# Side-chain choices in a minibinder against a lactococcin 972 family bacteriocin

The target was a lactococcin 972 family bacteriocin from Bacillales, or possibly one domain of it.

Target sequence: MFKFKTIAAGVLALGLLASNSTAFAYSSSGQTFTKSWEKSSTGTNWVINYGFNDLFINEDYTHTKHMTRSHIAQVVNGNGSHADSDKAGNWAGIEVTHKGSTIYYYIK

The site combined target strand residues, including Glu38, Asn53, Tyr61, His63 and Glu95, with loops bearing Lys35, Leu55, Phe56, Asp86 and Trp91. A 79-residue helical minibinder faced it, mainly through helix 1.

Starting binder: GSEKEFSPEAIKENEESAIADFRRMLFRHERAREHGEEFLDEEDREAMIAFVNRVRNSVLANNPEVSKLADSMMEALEQ

Predicted complex (target, then binder):
């Protein structure tokens, strides 16, 4: 439902259009892409796990869960923007072949 | 710098990497099942079994989380 003015496209624009304050962005700043790593962040009813996987092929990934709302797990890397969504209480997750030197991860 | 076998810091780094690898692969297994998709092809499955067994036979297995996740990995790989 589009009752609100559309915000100009930025990294976080979809979260603002959903009128949900759970949209957050994270980056790979300070990390390398040579050994698997995972970081986590939490909010009042949600969690994001994001990282880099070096098994088989190199992948960037985001996994999210929100206990009370549908939500989107998103990765933006050198291959573009990729996302998965799921309903409240379920995990959403996206894994993509690694490309680029700065990767962005979102829960929306 | 110099790399030391069995230094506590090196062990912790490898524990964290193994935990990240296993958690991410178990997530992939769960999603593959939900979608009716193959988890891993035969070549990758065999490679993953070998990797899990290497971790289980290493000092990393003294970490209870590593051991627990490795057991879960073998269960998933045998399905």
């Amino acid at each position: 439902m589009f009752k609100f003015k559309t915000i100009a496209a930025g990294v976080l624009a979809l979260g603002l259009l959903a009128s949900n304050s759970t949209a957050f962005a994270y980056s790979s700043s300070g990390q390398t892409f040579t050994k698997s790593w995972e970081k986590s962040s939490t909010g009042t009813n949600w969690v994001i796990n994001y990282g880099f996987n070096d098994l088989f092929i190199n992948e960037d990934y985001t996994h999210t869960k929100h206990m009370t709302r549908s939500h989107i797990a998103q990765v933006v890397n050198g291959n573009g923007s990729h996302a998965d969504s799921d309903k409240a209480g379920n995990w959403a997750g996206i894994e993509v072949t690694h490309k680029g030197s700065t990767i962005y991860y979102y829960i929306k | 710098g110099s790399e030391k076998e069995f230094s506590p810091e090196a062990i912790k780094e490898n524990e964290e990497s193994a935990i990240a690898d296993f958690r991410r692969m178990l997530f992939r297994h769960e999603r593959a099942r939900e979608h009716g998709e193959e988890f891993l092809d035969e070549e990758d499955r065999e490679a993953m079994i070998a990797f899990v067994n290497r971790v289980r036979n290493s000092v990393l297995a003294n970490n209870p989380e590593v051991s627990k996740l490795a057991d879960s990995m073998m269960e998933a790989l045998e399905q």

All structures and outcomes here were predicted by computation, and none was measured. Each variant was made from and compared with the incumbent, the best design up to that point. Substitutions always refer to the binder.

## 1. Asp21Glu

Asp21Glu underperformed the starting design in silico. In helix 1, Asp21 had hydrogen-bonded to target Ser36 and touched target Leu55, despite the like charge of target Asp54 nearby. Glutamate kept the charge but added length, suggesting that reach mattered, although the variant could not be placed reliably.

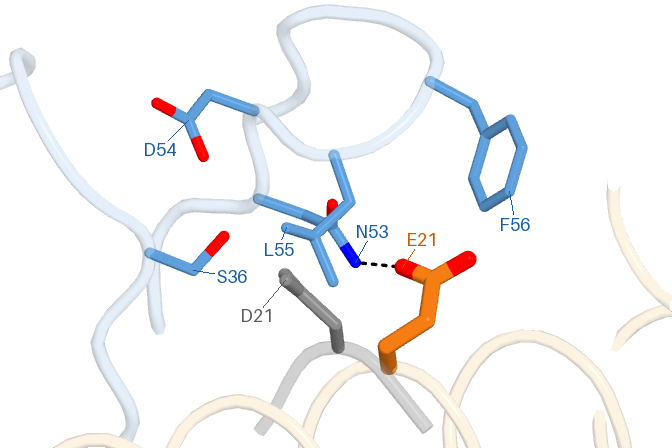
Asp21Glu near target Ser36, Asp54 and Leu55, with the old side chain gray, the new one orange and target residues blue. Here and below, any dashes link polar atoms that lie close in one sampled model; the text follows the consensus of the predictions, so the two can differ.

## 2. Arg28Asn

With Arg28Asn, predicted affinity fell. Arg28, in helix 1, had only grazed target Glu95, and the new complex was uncertain, so contacts explained little. Losing a positive charge near an acidic surface may have contributed.

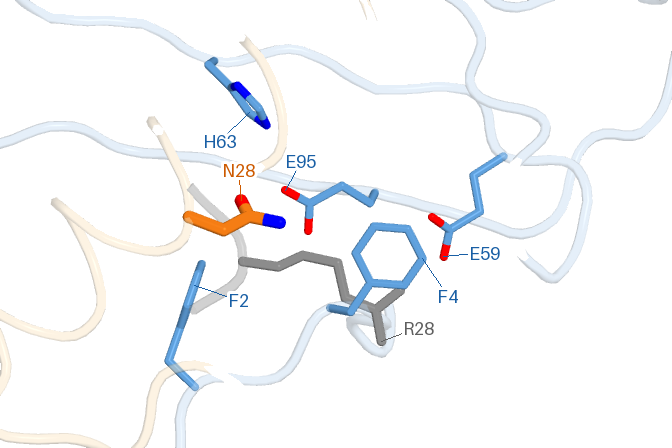
Arg28Asn with target Glu59, His63 and Glu95.

## 3. Ser17Val, Asp21Phe, Arg24His

The calculation disfavored Ser17Val, Asp21Phe and Arg24His together. Along helix 1, Ser17 had rested against target Lys35, while Arg24 had met target Asn53 and Tyr61 and formed a salt bridge with target Glu59. That bridge and Asp21's hydrogen bond were probably lost, but no substitution could be blamed individually.

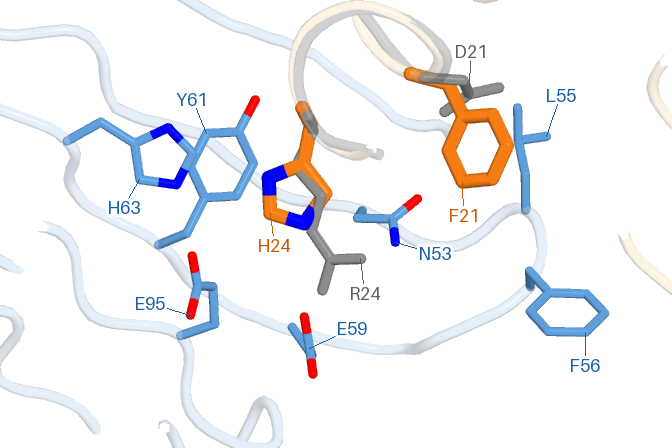
Arg24His and Asp21Phe with target Asn53, Leu55, Glu59 and Tyr61.

## 4. Asn14Gln, Asp21Phe

Asn14Gln with Asp21Phe gave a poorer predicted binder. Asn14, in helix 1, had scarcely reached target Lys35. Phenylalanine could not replace Asp21's hydrogen bond to target Ser36, a plausible cost that no dependable structure confirmed.

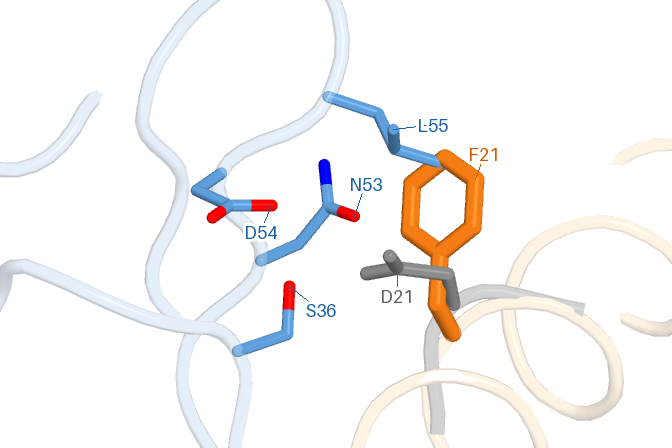
Asp21Phe overlaid on the incumbent's pose near target Ser36, Asp54 and Leu55.

## 5. Met25Leu, Phe27Ser

The variant carrying Met25Leu and Phe27Ser was predicted to bind worse. From helix 1, Met25 had covered target Leu55 and Phe56, and Phe27 had lain against target His63, Trp91 and Gly93. Small, polar serine probably left those aromatic rings exposed, though leucine may also have fitted less well.

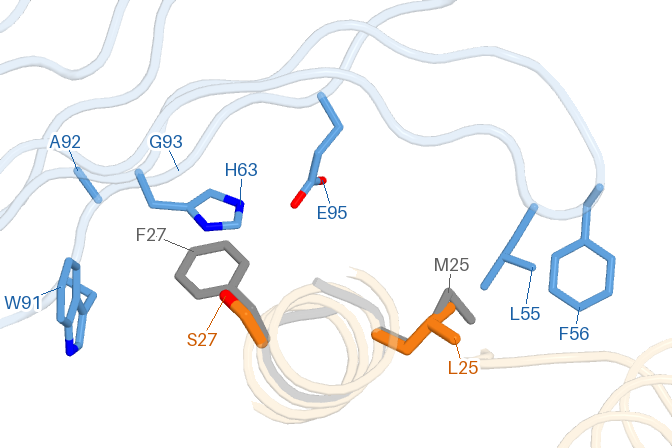
Phe27Ser and Met25Leu overlaid on the incumbent's pose near target Leu55, Phe56, His63 and Trp91.

## 6. Asp21Phe, Arg24His, Val66Ile

Predicted affinity fell with Asp21Phe, Arg24His and Val66Ile. Val66, in helix 3, had made no lasting contact with the target. Suspicion therefore rested on the pair shared with variant 3, which replaced the partners of target Ser36 and Glu59.

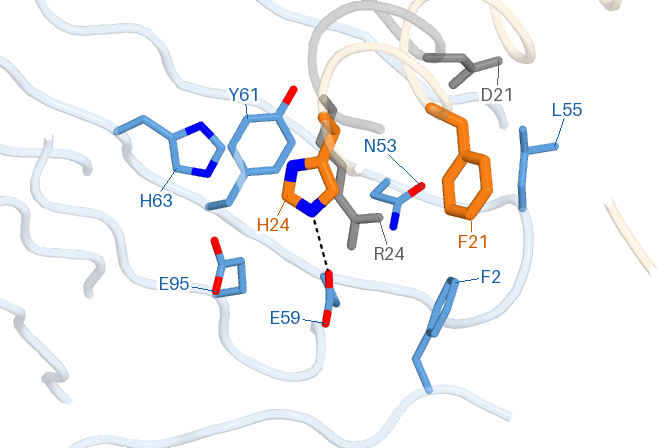
Arg24His and Asp21Phe beside target Asn53, Leu55, Glu59 and Glu95.

## 7. Ser17Ala, Asp21His

Ser17Ala plus Asp21His underperformed in silico. The original residues had contacted the target at Lys35, Ser36 and Leu55. Alanine generally suits helices, so a poorly fitting histidine ring was one possible cause, but the binding geometry remained unresolved.

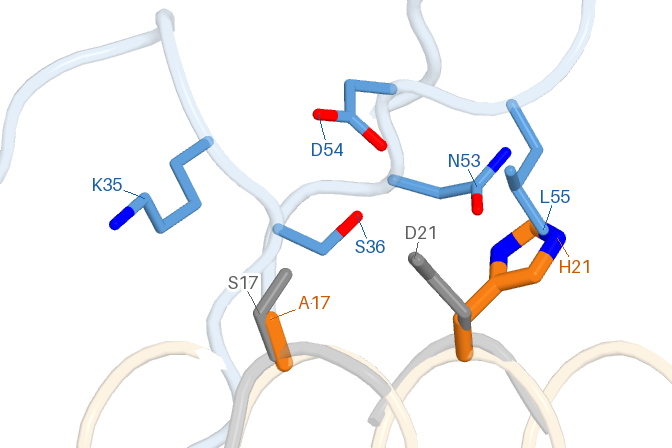
Asp21His and Ser17Ala superimposed on the incumbent's pose near target Lys35, Ser36 and Asp54.

## 8. Asp21Ser, Phe27Ala, Asp44Ser

Asp21Ser, Phe27Ala and Asp44Ser were jointly disfavored by the calculation. Asp44, in helix 2, had leaned on target Phe56. Every substitution shortened an interface side chain, so reduced contact around target Leu55, Phe56 and Trp91 was a reasonable inference.

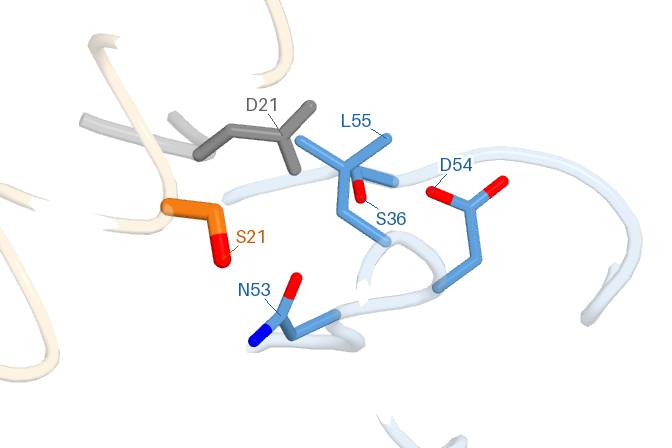
Asp21Ser with target Ser36, Asn53, Asp54 and Leu55.

## 9. Asp21Tyr

Asp21Tyr was predicted to bind worse, and the starting design remained the incumbent. Removing the like charge beside target Asp54 brought no net benefit. As with glutamate, a larger side chain may have been unable to reproduce aspartate's hydrogen bond to target Ser36.

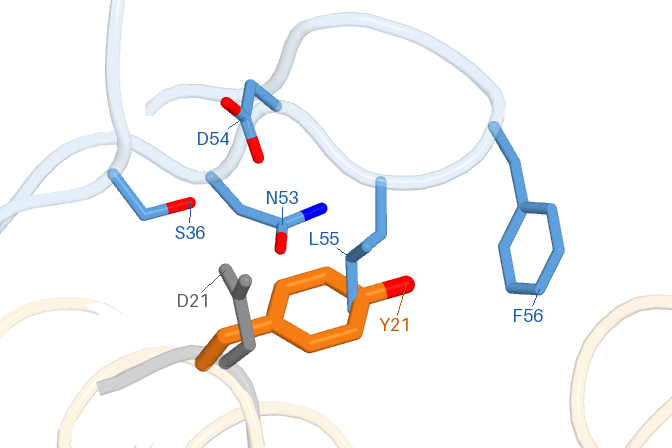
Asp21Tyr overlaid on the incumbent's pose near target Ser36, Asp54 and Leu55.

## 10. Glu34Gln

Glu34Gln outperformed the starting design in silico and became the incumbent. Glu34, in helix 1, had lacked a consistent partner. Gln34 hydrogen-bonded to target Asp86 and the backbone of target Trp91, and touched target Asn90. The neutral amide probably relieved repulsion from that aspartate while supplying a hydrogen-bond donor.

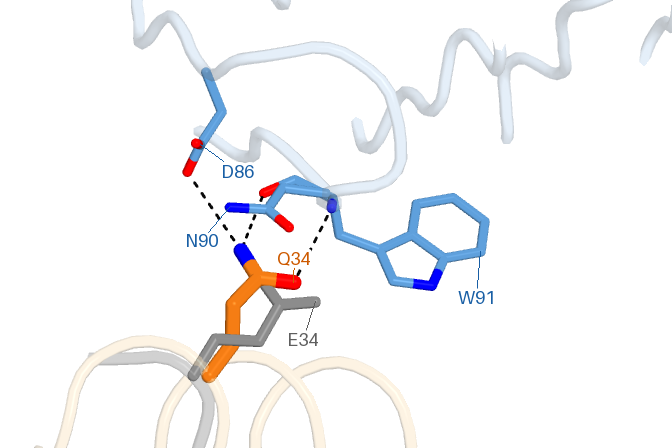
Glu34Gln with target Asp86, Asn90 and Trp91, the old binder overlaid on the new pose.

## 11. Arg24Asp, Phe27Asp, Gln34Asn

Predicted affinity fell sharply with Arg24Asp, Phe27Asp and Gln34Asn. In the incumbent, Arg24 had paired with target Glu59 and Glu95, which aspartate would be expected to repel. The other substitutions put a charge at the contact with target Trp91 and shortened the amide that had reached target Asp86.

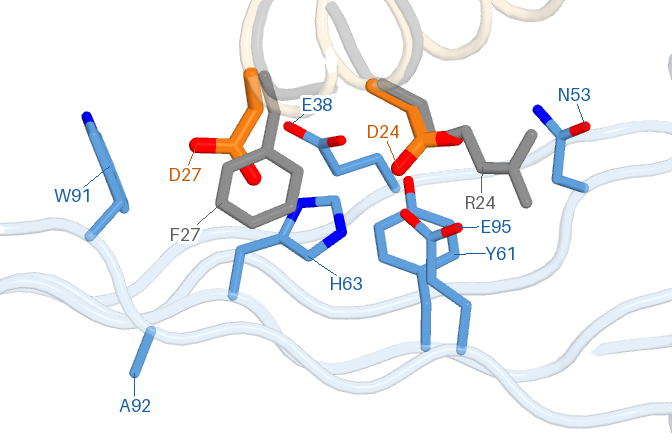
Arg24Asp and Phe27Asp superimposed on the incumbent's pose near target Tyr61, His63, Trp91 and Glu95.

## 12. Ala20His, Arg28Asn, His35Arg

Ala20His, Arg28Asn and His35Arg made a far poorer predicted binder. On helix 1, Ala20 had nestled against target Ser36 and Trp37, Arg28 had contacted target Glu95, and His35 had hydrogen-bonded to target Asp86. Crowding at position 20 may have added to the cost of Arg28Asn, already disfavored alone.

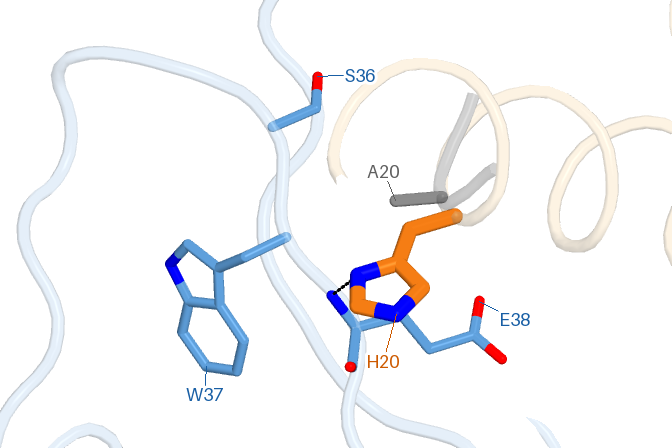
Ala20His with target Ser36, Trp37 and Glu38.

## 13. Arg31Gln

The calculation strongly disfavored Arg31Gln. Arg31, in helix 1, had formed a salt bridge with target Asp84 and a hydrogen bond to the backbone of target Gly93. No reliable complex emerged, but glutamine presumably gave up the bridge without offering compensating contacts.

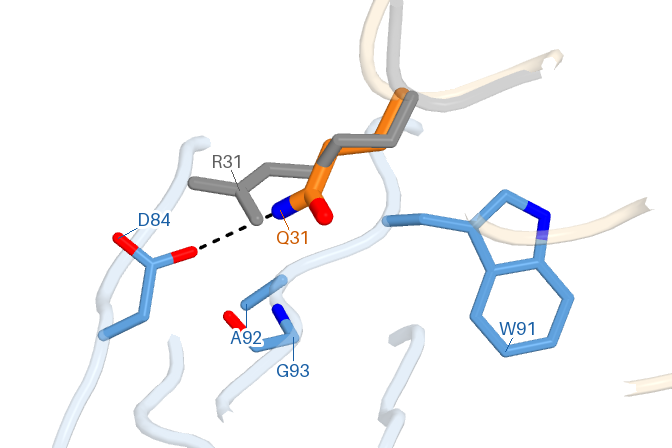
Arg31Gln with target Asp84, Trp91, Ala92 and Gly93.

## 14. Phe27Tyr, Arg28Pro, Arg31Gly

Together, Phe27Tyr, Arg28Pro and Arg31Gly underperformed by a wide margin in silico. The two arginines had engaged target Glu95 and Asp84. Proline and glycine also tend to destabilize helices, which could have masked any effect of tyrosine near target His63 and Trp91.

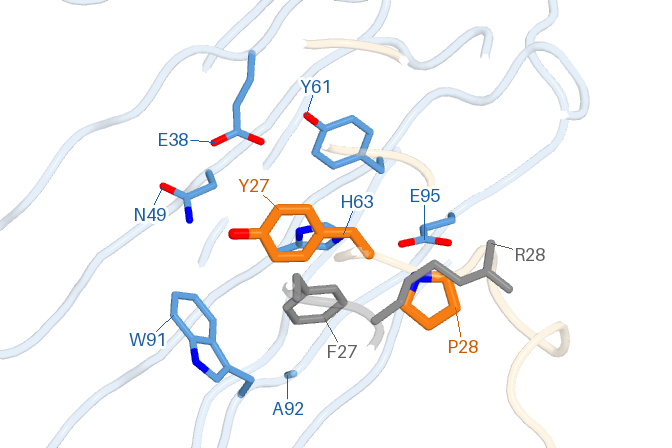
Phe27Tyr and Arg28Pro overlaid on the incumbent's pose near target His63, Trp91 and Glu95.

## 15. Ser17Val, Gln34Glu, His35Lys

With Ser17Val, Gln34Glu and His35Lys, the design was predicted to bind much worse, leaving variant 10 the incumbent. Ser17 had only brushed the target, whereas Gln34 and His35 had both hydrogen-bonded to target Asp86. Restoring glutamate reversed the earlier favorable substitution and probably renewed the repulsion.

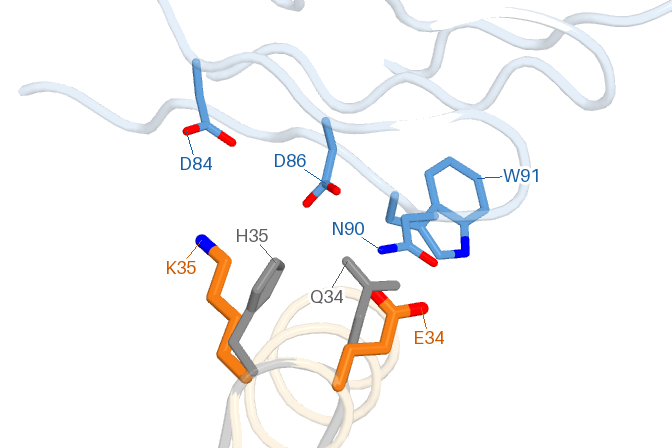
Gln34Glu and His35Lys superimposed on the incumbent's pose near target Asp86, Asn90 and Trp91.

## 16. Asn14Glu, Phe27Tyr

Predicted affinity rose greatly with Asn14Glu and Phe27Tyr, and both were carried forward. Where Asn14 had hydrogen-bonded to target Lys35, Glu14 formed a salt bridge. Tyr27 kept the packing against target His63 and Trp91 and added a hydrogen bond to the backbone of target Gly93. Either or both could explain the gain.

Elsewhere, binder Glu30 and Gln34 gained packing against target Trp91. Binder Met25 lost touch with target Leu55 and Phe56, and binder Gln34 lost its bond to target Asp86.

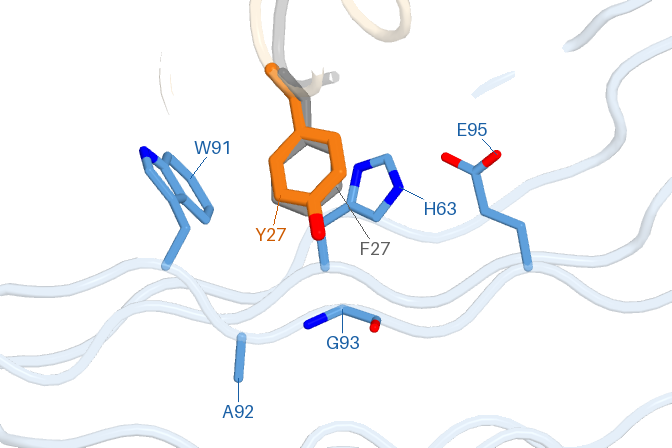
Phe27Tyr with target His63, Trp91 and Gly93.

## 17. Arg24Phe, Tyr27Leu, Arg31Leu

Arg24Phe, Tyr27Leu and Arg31Leu produced a better predicted binder, which became the incumbent. Phe24 gave up salt bridges to target Glu59 and Glu95 but lay against target Asn53, Tyr61, His63 and Glu95. Leu27 still met target His63 and Trp91, without tyrosine's hydrogen bond. Leu31 surrendered bridges to target Asp84 and Asp86 and covered target Trp91, Ala92 and Gly93.

On the binder, Asp21 gained a hydrogen bond to target Asn53, Met25 recovered its contacts, and Glu30 left target Trp91. A continuous nonpolar face may have outweighed the lost polar bonds, which would also explain why leucine was accepted at position 31 when glutamine was not. None of the three substitutions was tested alone.

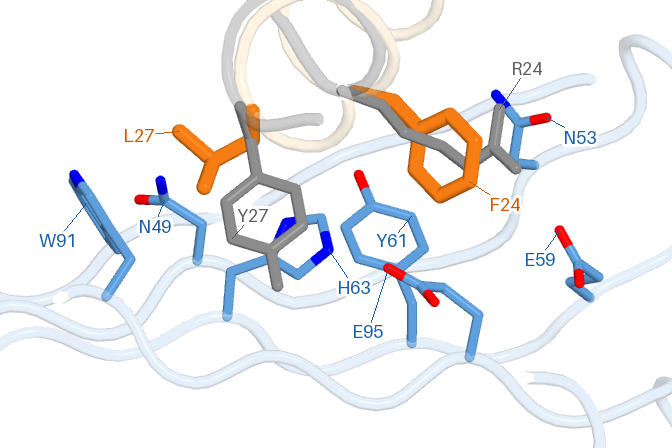
Arg24Phe and Tyr27Leu with target Asn53, Tyr61, His63, Trp91 and Glu95.

## What the predictions favored

Variant 17 was the best overall and far outperformed the start in silico. It differed by Asn14Glu, Arg24Phe, Phe27Leu, Arg31Leu and Glu34Gln.

Final binder: GSEKEFSPEAIKEEEESAIADFRFMLLRHELARQHGEEFLDEEDREAMIAFVNRVRNSVLANNPEVSKLADSMMEALEQ

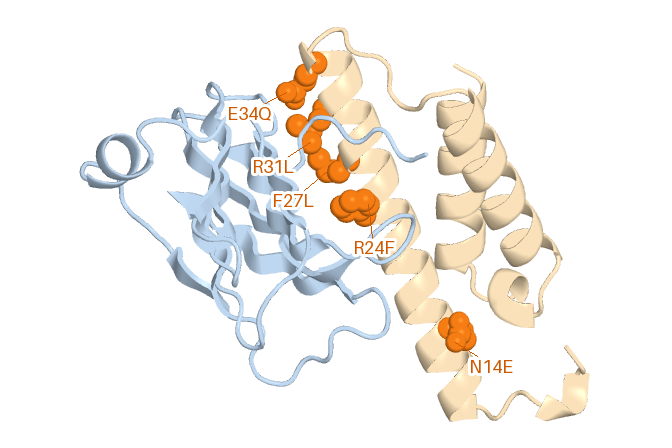
The final complex, with the target pale blue, the binder pale orange and side chains differing from the start as orange spheres.

The predictions favored a nonpolar center on binder helix 1, with Phe24, Leu27 and Leu31 together covering the target surface around Tyr61, His63 and Trp91. Binder Met25, Met48 and Phe51 supplied hydrophobic contacts to the target's Leu55–Phe56 loop.

Around that center, the favored binder placed polar partners: Glu14 for target Lys35, Asp21 for target Ser36 and Asn53, neutral Gln34 for the target's Trp91 backbone, and His35 for target Asp86. Binder Arg23 paired with target Glu38 but was never varied.

Single substitutions argued against glutamate or tyrosine at binder position 21, asparagine at 28, glutamine at 31 and glutamate at 34. Combined substitutions argued more tentatively against bulk at 20, acids at 24 and 27, very small residues at 27, and proline or glycine within helix 1.